The target is an ImmA/IrrE family metallo-endopeptidase from Eubacterium.

Target sequence: MSAYIEAAAIETLRKYKTADPFEILDLIKADVHFANMGTLRGLYHYVRRNVYVYIDCRLDHYNKRAVAAHELAHYVLHRTENRLFLNSSLYSTSRFEREANEFAAYLMWYGGEWQIEEFSGSSIREISCYTKIPVHYLELIL

Starting minibinder sequence: MLSREERFERFYEELQELAEERGIDIDALPDVEDVAEQIFDHMGPGDTVEQVLNLLEVMRRALQ

Predicted starting complex, target first:
């Protein structure tokens, strides 16, 4: 688990007073689009001082929310004035995507008002069903 | 054995050829090569050049 990513998610929740990634994207004035993304789930694009987020239109509501949180992570963690960080193959590796997934998981987790103790004895699938956080994200933080 | 850079160069050439065939001006997207490279690095086994071209056109239109 990365304490740096966890802290960034908590600060984001505190700063915007919501954990809903669509509400946060609206507050930062990101232009959100839904399209057929092929096998991609989403894409983050910073251009002409604007943020554009593209989310696969075929995903169900909760997976769209998770992808939105993932793309928001790029704004929070990886947005720089120097686009070279985002465009190099080294910086577009699994590290950036791993950090975005971890951020999304933490944001969705701390956005709910629950404690891990409430899930004593529960399977990860049961936690996912209750929290509406996809299993893949819970596996990163639990 | 092709390097990752050589694979991207061939992909991008194919993308440009397809765009020309369809009359799509992908160069209207200001950072199109960098965007295409980012997409290339995240492509899955089922993704095609045509699907990427369609996405680039969506992105171009979002910029107006």
């Amino acid at each position: 688990m990365s304490a740096y990513i966890e802290a960034a998610a908590i600060e984001t929740l505190r700063k915007y007073k919501t954990a809903d990634p669509f509400e946060i994207l609206d507050l930062i004035k990101a232009d959100v689009h839904f399209a057929n993304m092929g096998t991609l789930r989403g894409l983050y694009h910073y251009v002409r001082r604007n943020v554009y987020v593209y989310i696969d239109c075929r995903l169900d509501h909760y997976n769209k929310r998770a992808v939105a949180a993932h793309e928001l992570a790029h704004y929070v963690l990886h947005r720089t004035e120097n686009r070279l960080f985002l465009n190099s193959s080294l910086y577009s590796t699994s590290r950036f995507e791993r950090e975005a997934n971890e951020f999304a998981a933490y944001l969705m987790w701390y956005g709910g008002e629950w404690q891990i103790e409430e899930f004593s004895g529960s399977s990860i699938r049961e936690i996912s069903c209750y929290t509406k956080i996809p299993v893949h994200y819970l596996e990163l933080i639990l | 054995m092709l390097s990752r850079e050589e694979r991207f160069e061939r992909f991008y050439e194919e993308l440009q050829e397809l765009a020309e065939e369809r009359g799509i001006d992908i160069d209207a997207l200001p950072d199109v090569e960098d965007v295409a490279e980012q997409i290339f690095d995240h492509m899955g086994p089922g993704d095609t050049v045509e699907q990427v071209l369609n996405l680039l056109e969506v992105m171009r239109r979002a910029l107006q």

Structures and outcomes here are computed, not measured, with each binding change reflecting how a prediction model rates that variant's interface.

## Candidate 1: V58A+L63M

In the binder's third helix, V58 rests on target A35 and Y54, and L63 on target Y52. Predicted binding is much weaker with V58A+L63M than for the starting design, which remains the baseline. M63 keeps target Y52 and reaches V47, but A58 has no lasting contact, and binder A62 loses both target tyrosines. Alanine probably leaves a gap against the target's strands, though the methionine may share the blame.

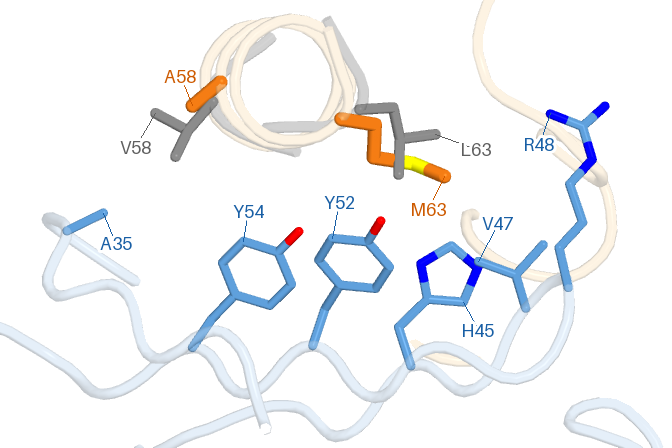
V58A+L63M near target A35, V47, Y52 and Y54, with old side chains in gray, new ones in orange and target residues in blue. The close-ups each come from a single predicted structure, whose polar contacts are dashed; the text counts only contacts that most of the models share.

## Candidate 2: M59F+A62L

Also in helix 3, M59 lies against target L43, H45 and Y54, while A62 meets target H33, Y52 and Y54. The calculation strongly disfavors M59F+A62L. The binder cannot be placed reliably, so its new contacts are unknown. Both substitutions add bulk, which may hold the helix away from the strands.

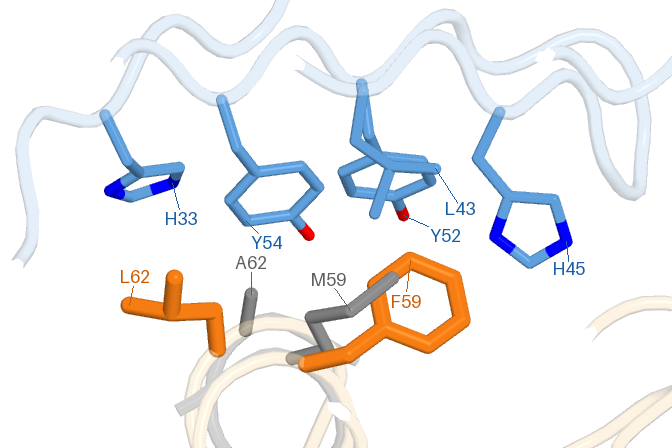
M59F+A62L beside target H33, L43, H45, Y52 and Y54.

## Candidate 3: V58L+M59W

This pair enlarges binder V58, which touches target A35 and Y54, and its neighbor M59, which spans target L43, H45 and Y54. By the score, it is far inferior to the baseline. No dependable binding arrangement emerges. A rigid indole may be unable to follow a surface that flexible methionine fits, although the leucine's effect cannot be separated out.

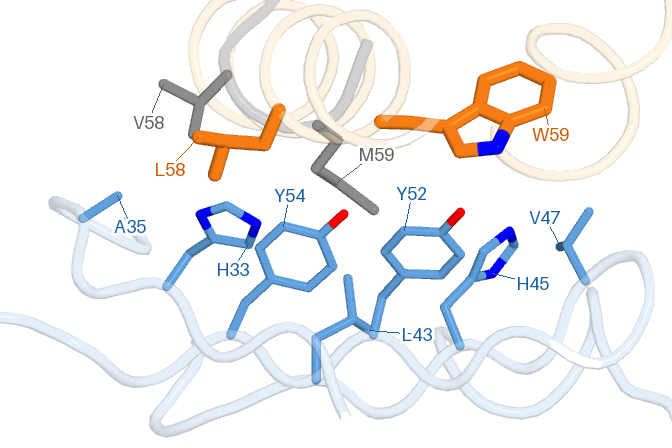
V58L+M59W with target A35, L43, H45 and Y54.

## Candidate 4: V35A+L55A

Alanine replaces binder V35, which meets target H45 from helix 2, and binder L55, which meets target M37 from helix 3. Predicted binding becomes much weaker. The model no longer settles on a position for the binder. Trimming both side chains plausibly removes nonpolar surface needed to cover the target or to hold the helices together.

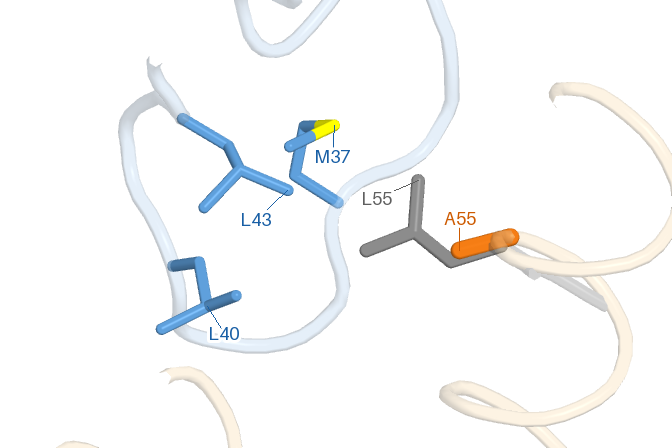
L55A, overlaid on the baseline pose, near target M37, L40 and L43.

## Candidate 5: R4E+D41S+L55A

Here L55A, at the contact with target M37, joins substitutions at binder R4 in helix 1 and D41 in helix 2, neither of which consistently touches the target. The combination is heavily disfavored by the calculation, and its placement is uncertain. Sharing L55A with the previous candidate suggests that the leucine matters, but neither tests it alone.

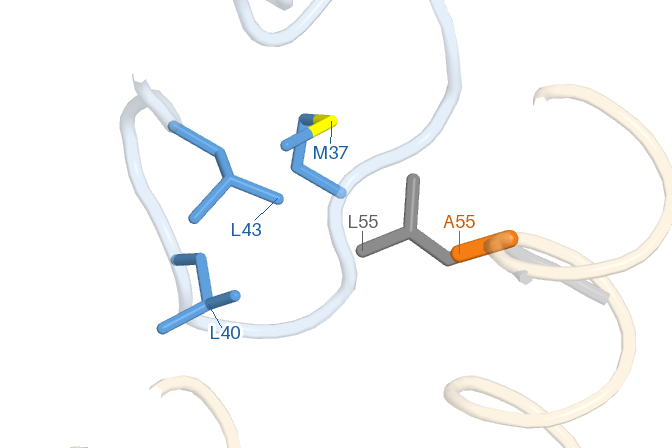
L55A superimposed on the baseline pose, with target M37, L40 and L43.

## Candidate 6: D31W+L63F

Binder loop residue D31 lies against target H45 and hydrogen-bonds to it, while binder L63 contacts target Y52. Making both aromatic gives a design far inferior by the score. Its contacts cannot be read with confidence. Tryptophan cannot accept a hydrogen bond as a carboxylate does, and either new ring might crowd the target's strands.

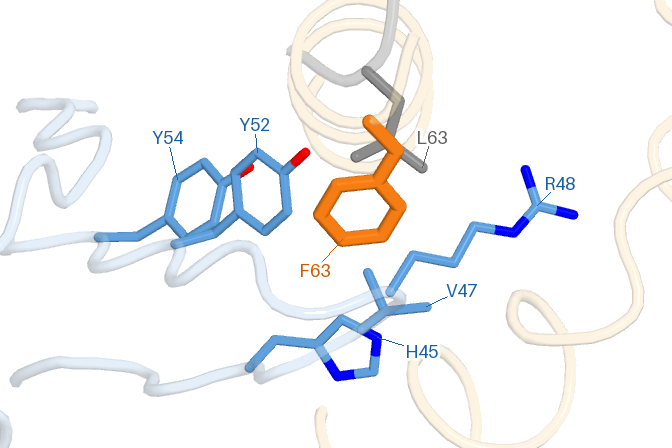
L63F near target V47, R48, Y52 and Y54.

## Candidate 7: Q38D+L55M

Q38D puts a charge where binder helix 2 touches target L43, and L55M puts a more flexible chain opposite target M37. The pair has much weaker predicted binding and yields no trustworthy complex. A carboxylate is costly to bury beside leucine, which is one possible cause. Losing the branched shape of binder L55 is another.

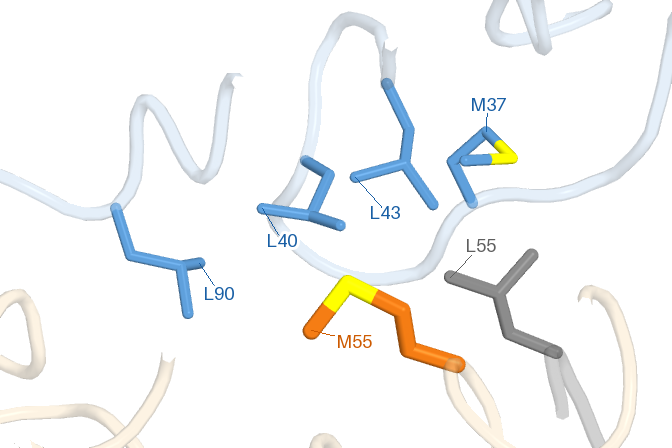
L55M among target M37, L40, L43 and L90.

## Candidate 8: H42F+A62L

Binder H42 in helix 2 leans on target E97, and binder A62 sits against target H33, Y52 and Y54. With H42F+A62L, the design is strongly disfavored by the calculation, and the docking is unresolved. As in candidate 2, leucine may be too large for position 62. Phenylalanine also removes a polar group next to the target's glutamate.

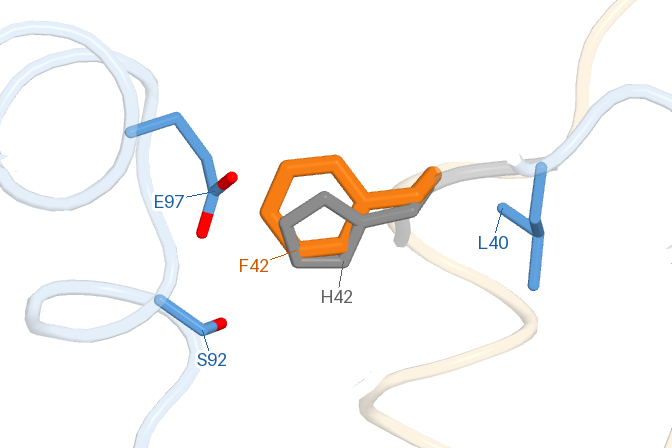
H42F, laid onto the baseline pose, beside target L40, S92 and E97.

## Candidate 9: D34L+L55M

D34L alters a helix 2 residue with no regular target partner, while L55M again changes the contact with target M37. The score rates this candidate far inferior. The binder finds no convincing position. Both candidates carrying L55M fare badly, hinting that methionine is a poor stand-in for this leucine, though each also changes the charge of helix 2.

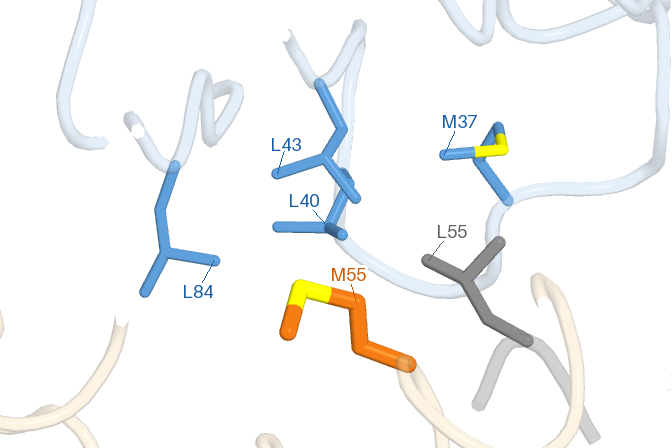
L55M with target M37, L40, L43 and L84.

## Candidate 10: A28K+P30L

In the binder loop before helix 2, A28 grazes target R48, and P30 rests on target V47 and R48. A28K+P30L makes predicted binding weaker. The new residues keep the same partners, so the contacts do not explain the drop. The loop may miss proline's rigidity, or the lysine may be repelled by the target's arginine.

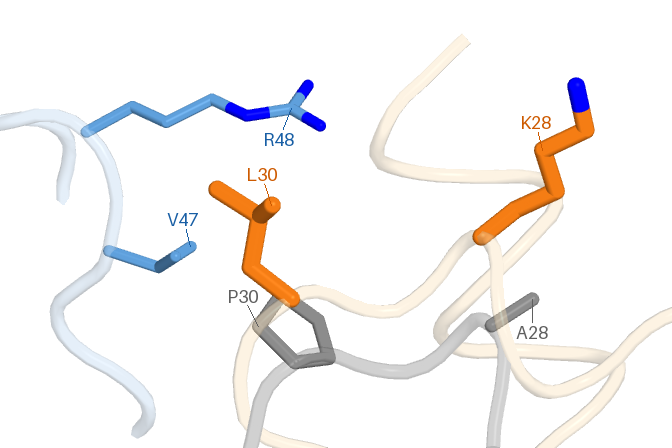
A28K+P30L next to target V47 and R48.

## Candidate 11: L29R+H42I

Binder L29, a loop residue that only brushes target H45, becomes arginine, and binder H42, against target E97, becomes isoleucine. The calculation disfavors the pair by a wide margin. With no reliable complex to inspect, any reason is tentative: arginine may disturb the loop's own packing, or a β-branched residue may fit poorly at position 42.

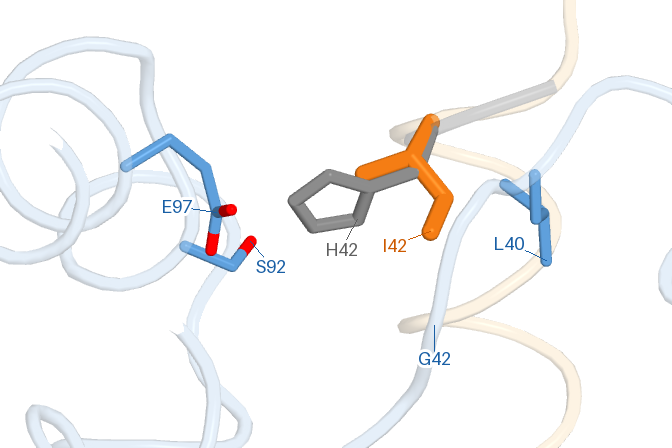
H42I, placed on the baseline pose, near target L40, G42, S92 and E97.

## Candidate 12: E37D+M59F+L63Q

Binder E37 in helix 2 has no persistent target contact, whereas M59 covers target L43, H45 and Y54, and binder L63 covers target Y52. Predicted binding is far weaker after E37D+M59F+L63Q, and the binding mode is undefined. Each substitution could contribute, since aspartate is a poorer helix former, phenylalanine is less adaptable than methionine, and glutamine makes a nonpolar contact polar.

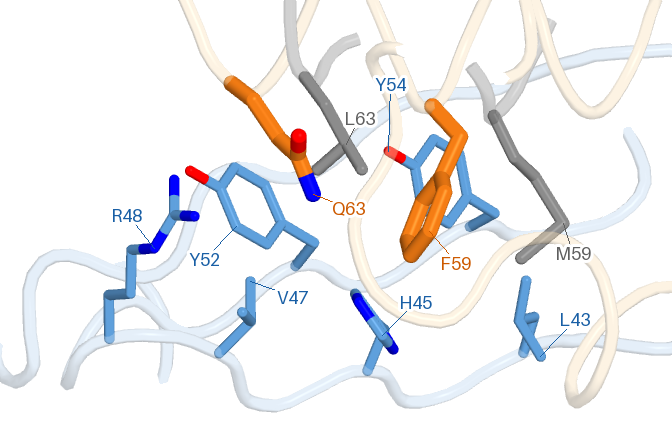
M59F+L63Q facing target L43, H45, Y52 and Y54.

## Candidate 13: I39W+Q51S

I39 in binder helix 2 contacts target L43, and Q51 in helix 3 just reaches target G38. I39W+Q51S is inferior by the score, so the starting design is still the baseline. W39 lies on target L40 instead, S51 makes no stable contact, and the binder shifts on the target. The move may be the price of accommodating the large indole.

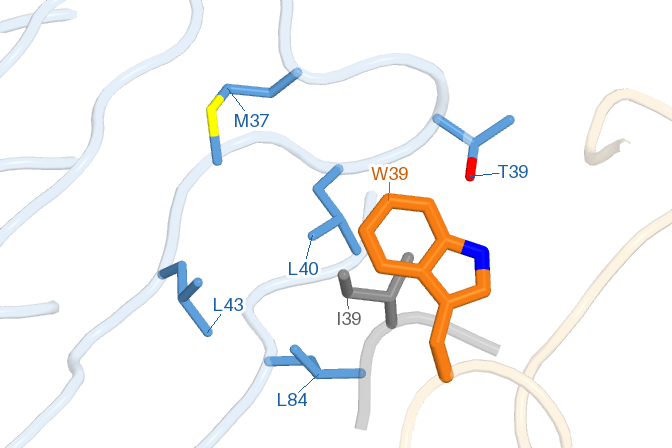
I39W near target M37, T39, L40, L43 and L84.

## Candidate 14: I24V+Q38A

I24V shortens a binder loop residue with no steady role at the interface, and Q38A shortens the helix 2 residue lying on target L43. Predicted binding is much stronger, and this candidate becomes the baseline.

Binder A38, I39 and H42 now all meet target L86, and binder V35 gains target L84, although the backbone of binder G44 loses its hydrogen bond to target T39. Replacing a long polar side chain with a small, helix-friendly one probably lets helix 2 settle onto these leucines. That would fit candidate 7, where the residue at 38 is shorter but charged. Location makes Q38A the likelier cause, but it is not tested apart from I24V.

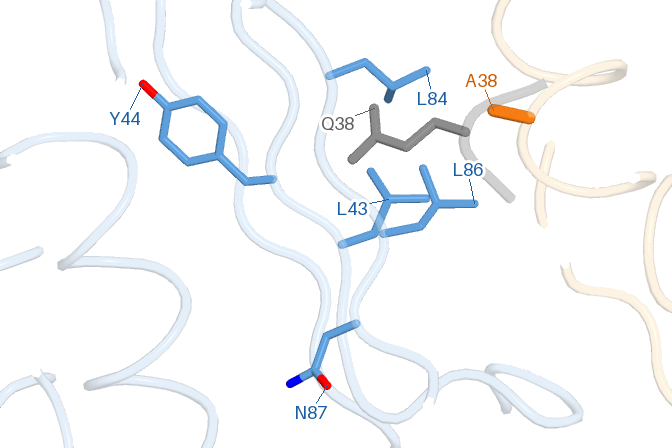
Q38A with target L43, Y44, L84, L86 and N87.

## Candidate 15: Q51T+E57D+R60V

All three substitutions fall in binder helix 3, at positions without a sustained target contact in the baseline. The calculation favors them, and they are carried forward as the new baseline.

T51 lightly touches target G38, while binder D57 and V60 stay out of regular contact. Binder G44 regains its backbone hydrogen bond to target T39, and binder H42 gives up a contact with target L40. The benefit may be indirect, through a small adjustment of the loop between helices 2 and 3, and cannot be assigned to one substitution.

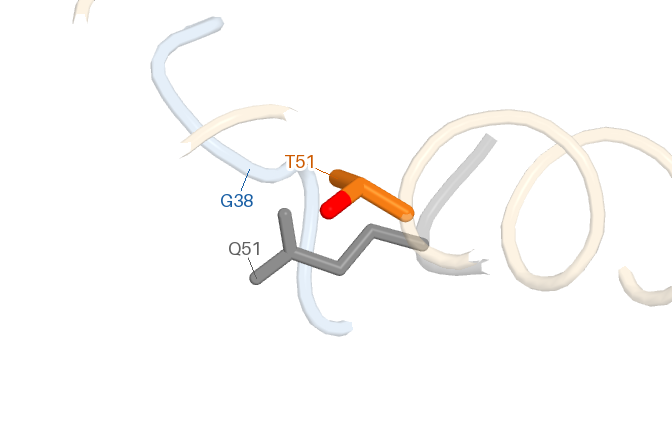
Q51T beside target G38.

## Candidate 16: A28L+G44S

Two binder loops change: A28 skims target R48, and G44 hydrogen-bonds through its backbone to target T39. Against the updated baseline, A28L+G44S is inferior by the score. L28 still makes only a glancing contact. S44 touches target T39 without the hydrogen bond, and binder H42 loses target S88. Glycine may permit a backbone shape that serine adopts less easily.

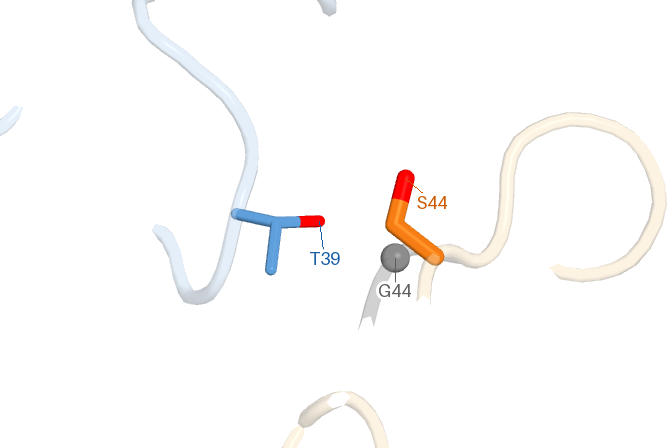
G44S next to target T39.

## Candidate 17: D31M+H42M+T51H

In the baseline, binder D31 hydrogen-bonds to target H45, binder H42 rests on target L86 and S88, and binder T51 brushes target G38. Replacing all three leaves predicted binding far weaker. Neither M31 nor H51 holds a contact, and M42 keeps only target L86. Binder A38 also loses target L86, and binder G44 its bond to target T39. The loss of polar anchors in both loops is a likely cause, as methionine cannot reproduce the aspartate's hydrogen bonding.

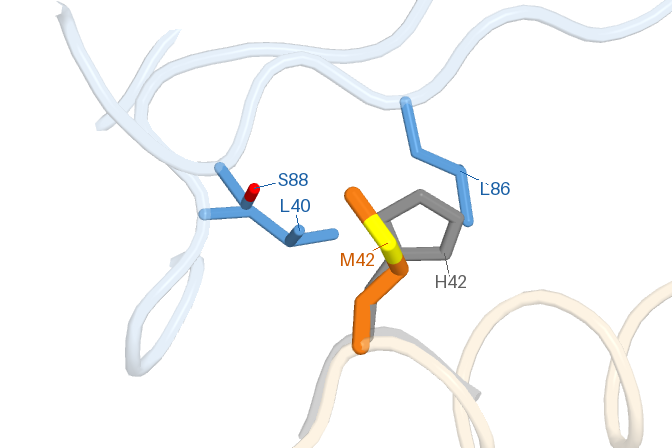
H42M near target L40, L86 and S88.

## Candidate 18: A28L+V35I+H42Y

Larger residues replace binder A28 at the edge of target R48, binder V35 on target L84, and binder H42 on target L86 and S88. This set is disfavored by the calculation. I35 and Y42 keep their partners, and L28 gains a backbone hydrogen bond to target R48. However, binder P30 loses target R48, binder I39 loses target L86, and binder G44 no longer bonds to target T39. The added bulk seems to ease neighboring residues off the target, outweighing the new bond.

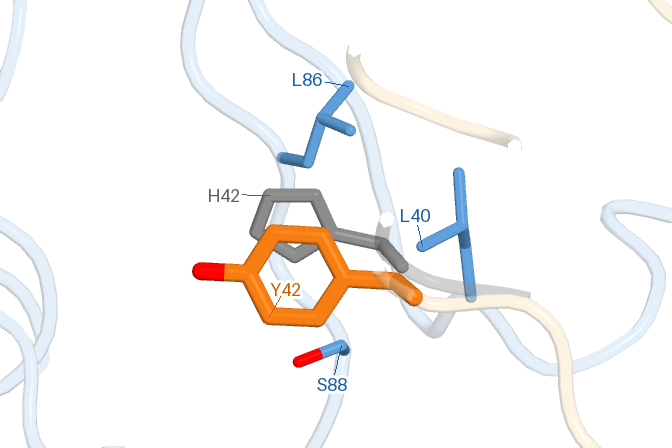
H42Y with target L40, L86 and S88.

## Candidate 19: L29S+M59I

Binder L29 has a marginal contact with target H45, and binder M59 reaches across target L43, H45 and Y54. L29S+M59I proves far inferior by the score. I59 retains only target Y54, and S29 grazes target R48. Binder D31 trades its hydrogen bond to target H45 for contact with target V47 and a salt bridge to R48, while binder P30 loses both of those residues. Isoleucine probably lacks methionine's reach, and serine may let the loop rearrange.

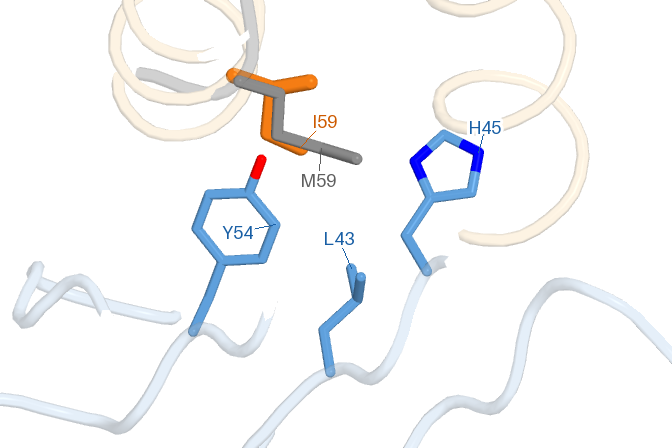
M59I against target L43, H45 and Y54.

## Final design

The best design is candidate 15, which carries I24V+Q38A+Q51T+E57D+R60V. Its interface is confidently modelled, and its predicted binding is much stronger than that of the starting design.

Final sequence: MLSREERFERFYEELQELAEERGVDIDALPDVEDVAEAIFDHMGPGDTVETVLNLLDVMVRALQ

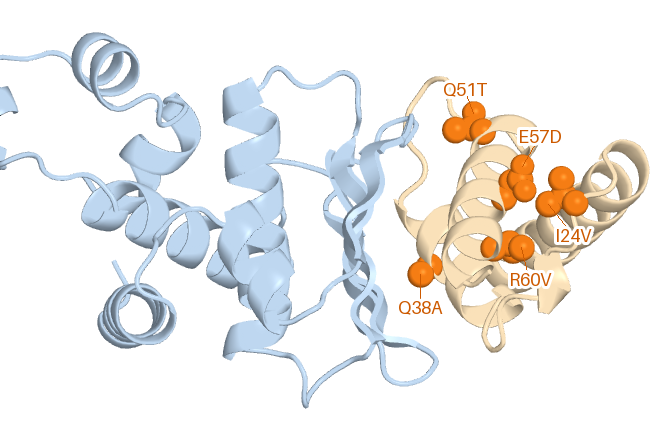
The final complex, with the target in pale blue, the binder in pale orange and the side chains that differ from the start as orange spheres.

## What the target wants from a binder

The predictions favor two helices laying small and medium nonpolar side chains across the target's strands. On binder helix 3, that means leucine at 55 for target M37, valine at 58 for target A35 and Y54, and a flexible methionine at 59 for target L43, H45 and Y54. Alanine at 62 fits against target H33, Y52 and Y54, and leucine at 63 covers target Y52. On helix 2, the favored arrangement has valine at 35 on target L84, with a small, uncharged alanine at 38, isoleucine at 39 and histidine at 42 gathered around target L86.

In the binder's loops, the calculation favors proline at 30 against target V47 and R48, aspartate at 31 hydrogen-bonded to target H45, and glycine at 44 and aspartate at 47 hydrogen-bonded to target T39.

Disfavored designs add bulk at binder positions 39, 42 or 62, put a ring or a β-branch at 59, trim 55 or 58 to alanine, place a negative charge at 38, or give up the loop hydrogen bonds. Because every candidate combines substitutions, these preferences for individual positions remain inferences from the predictions.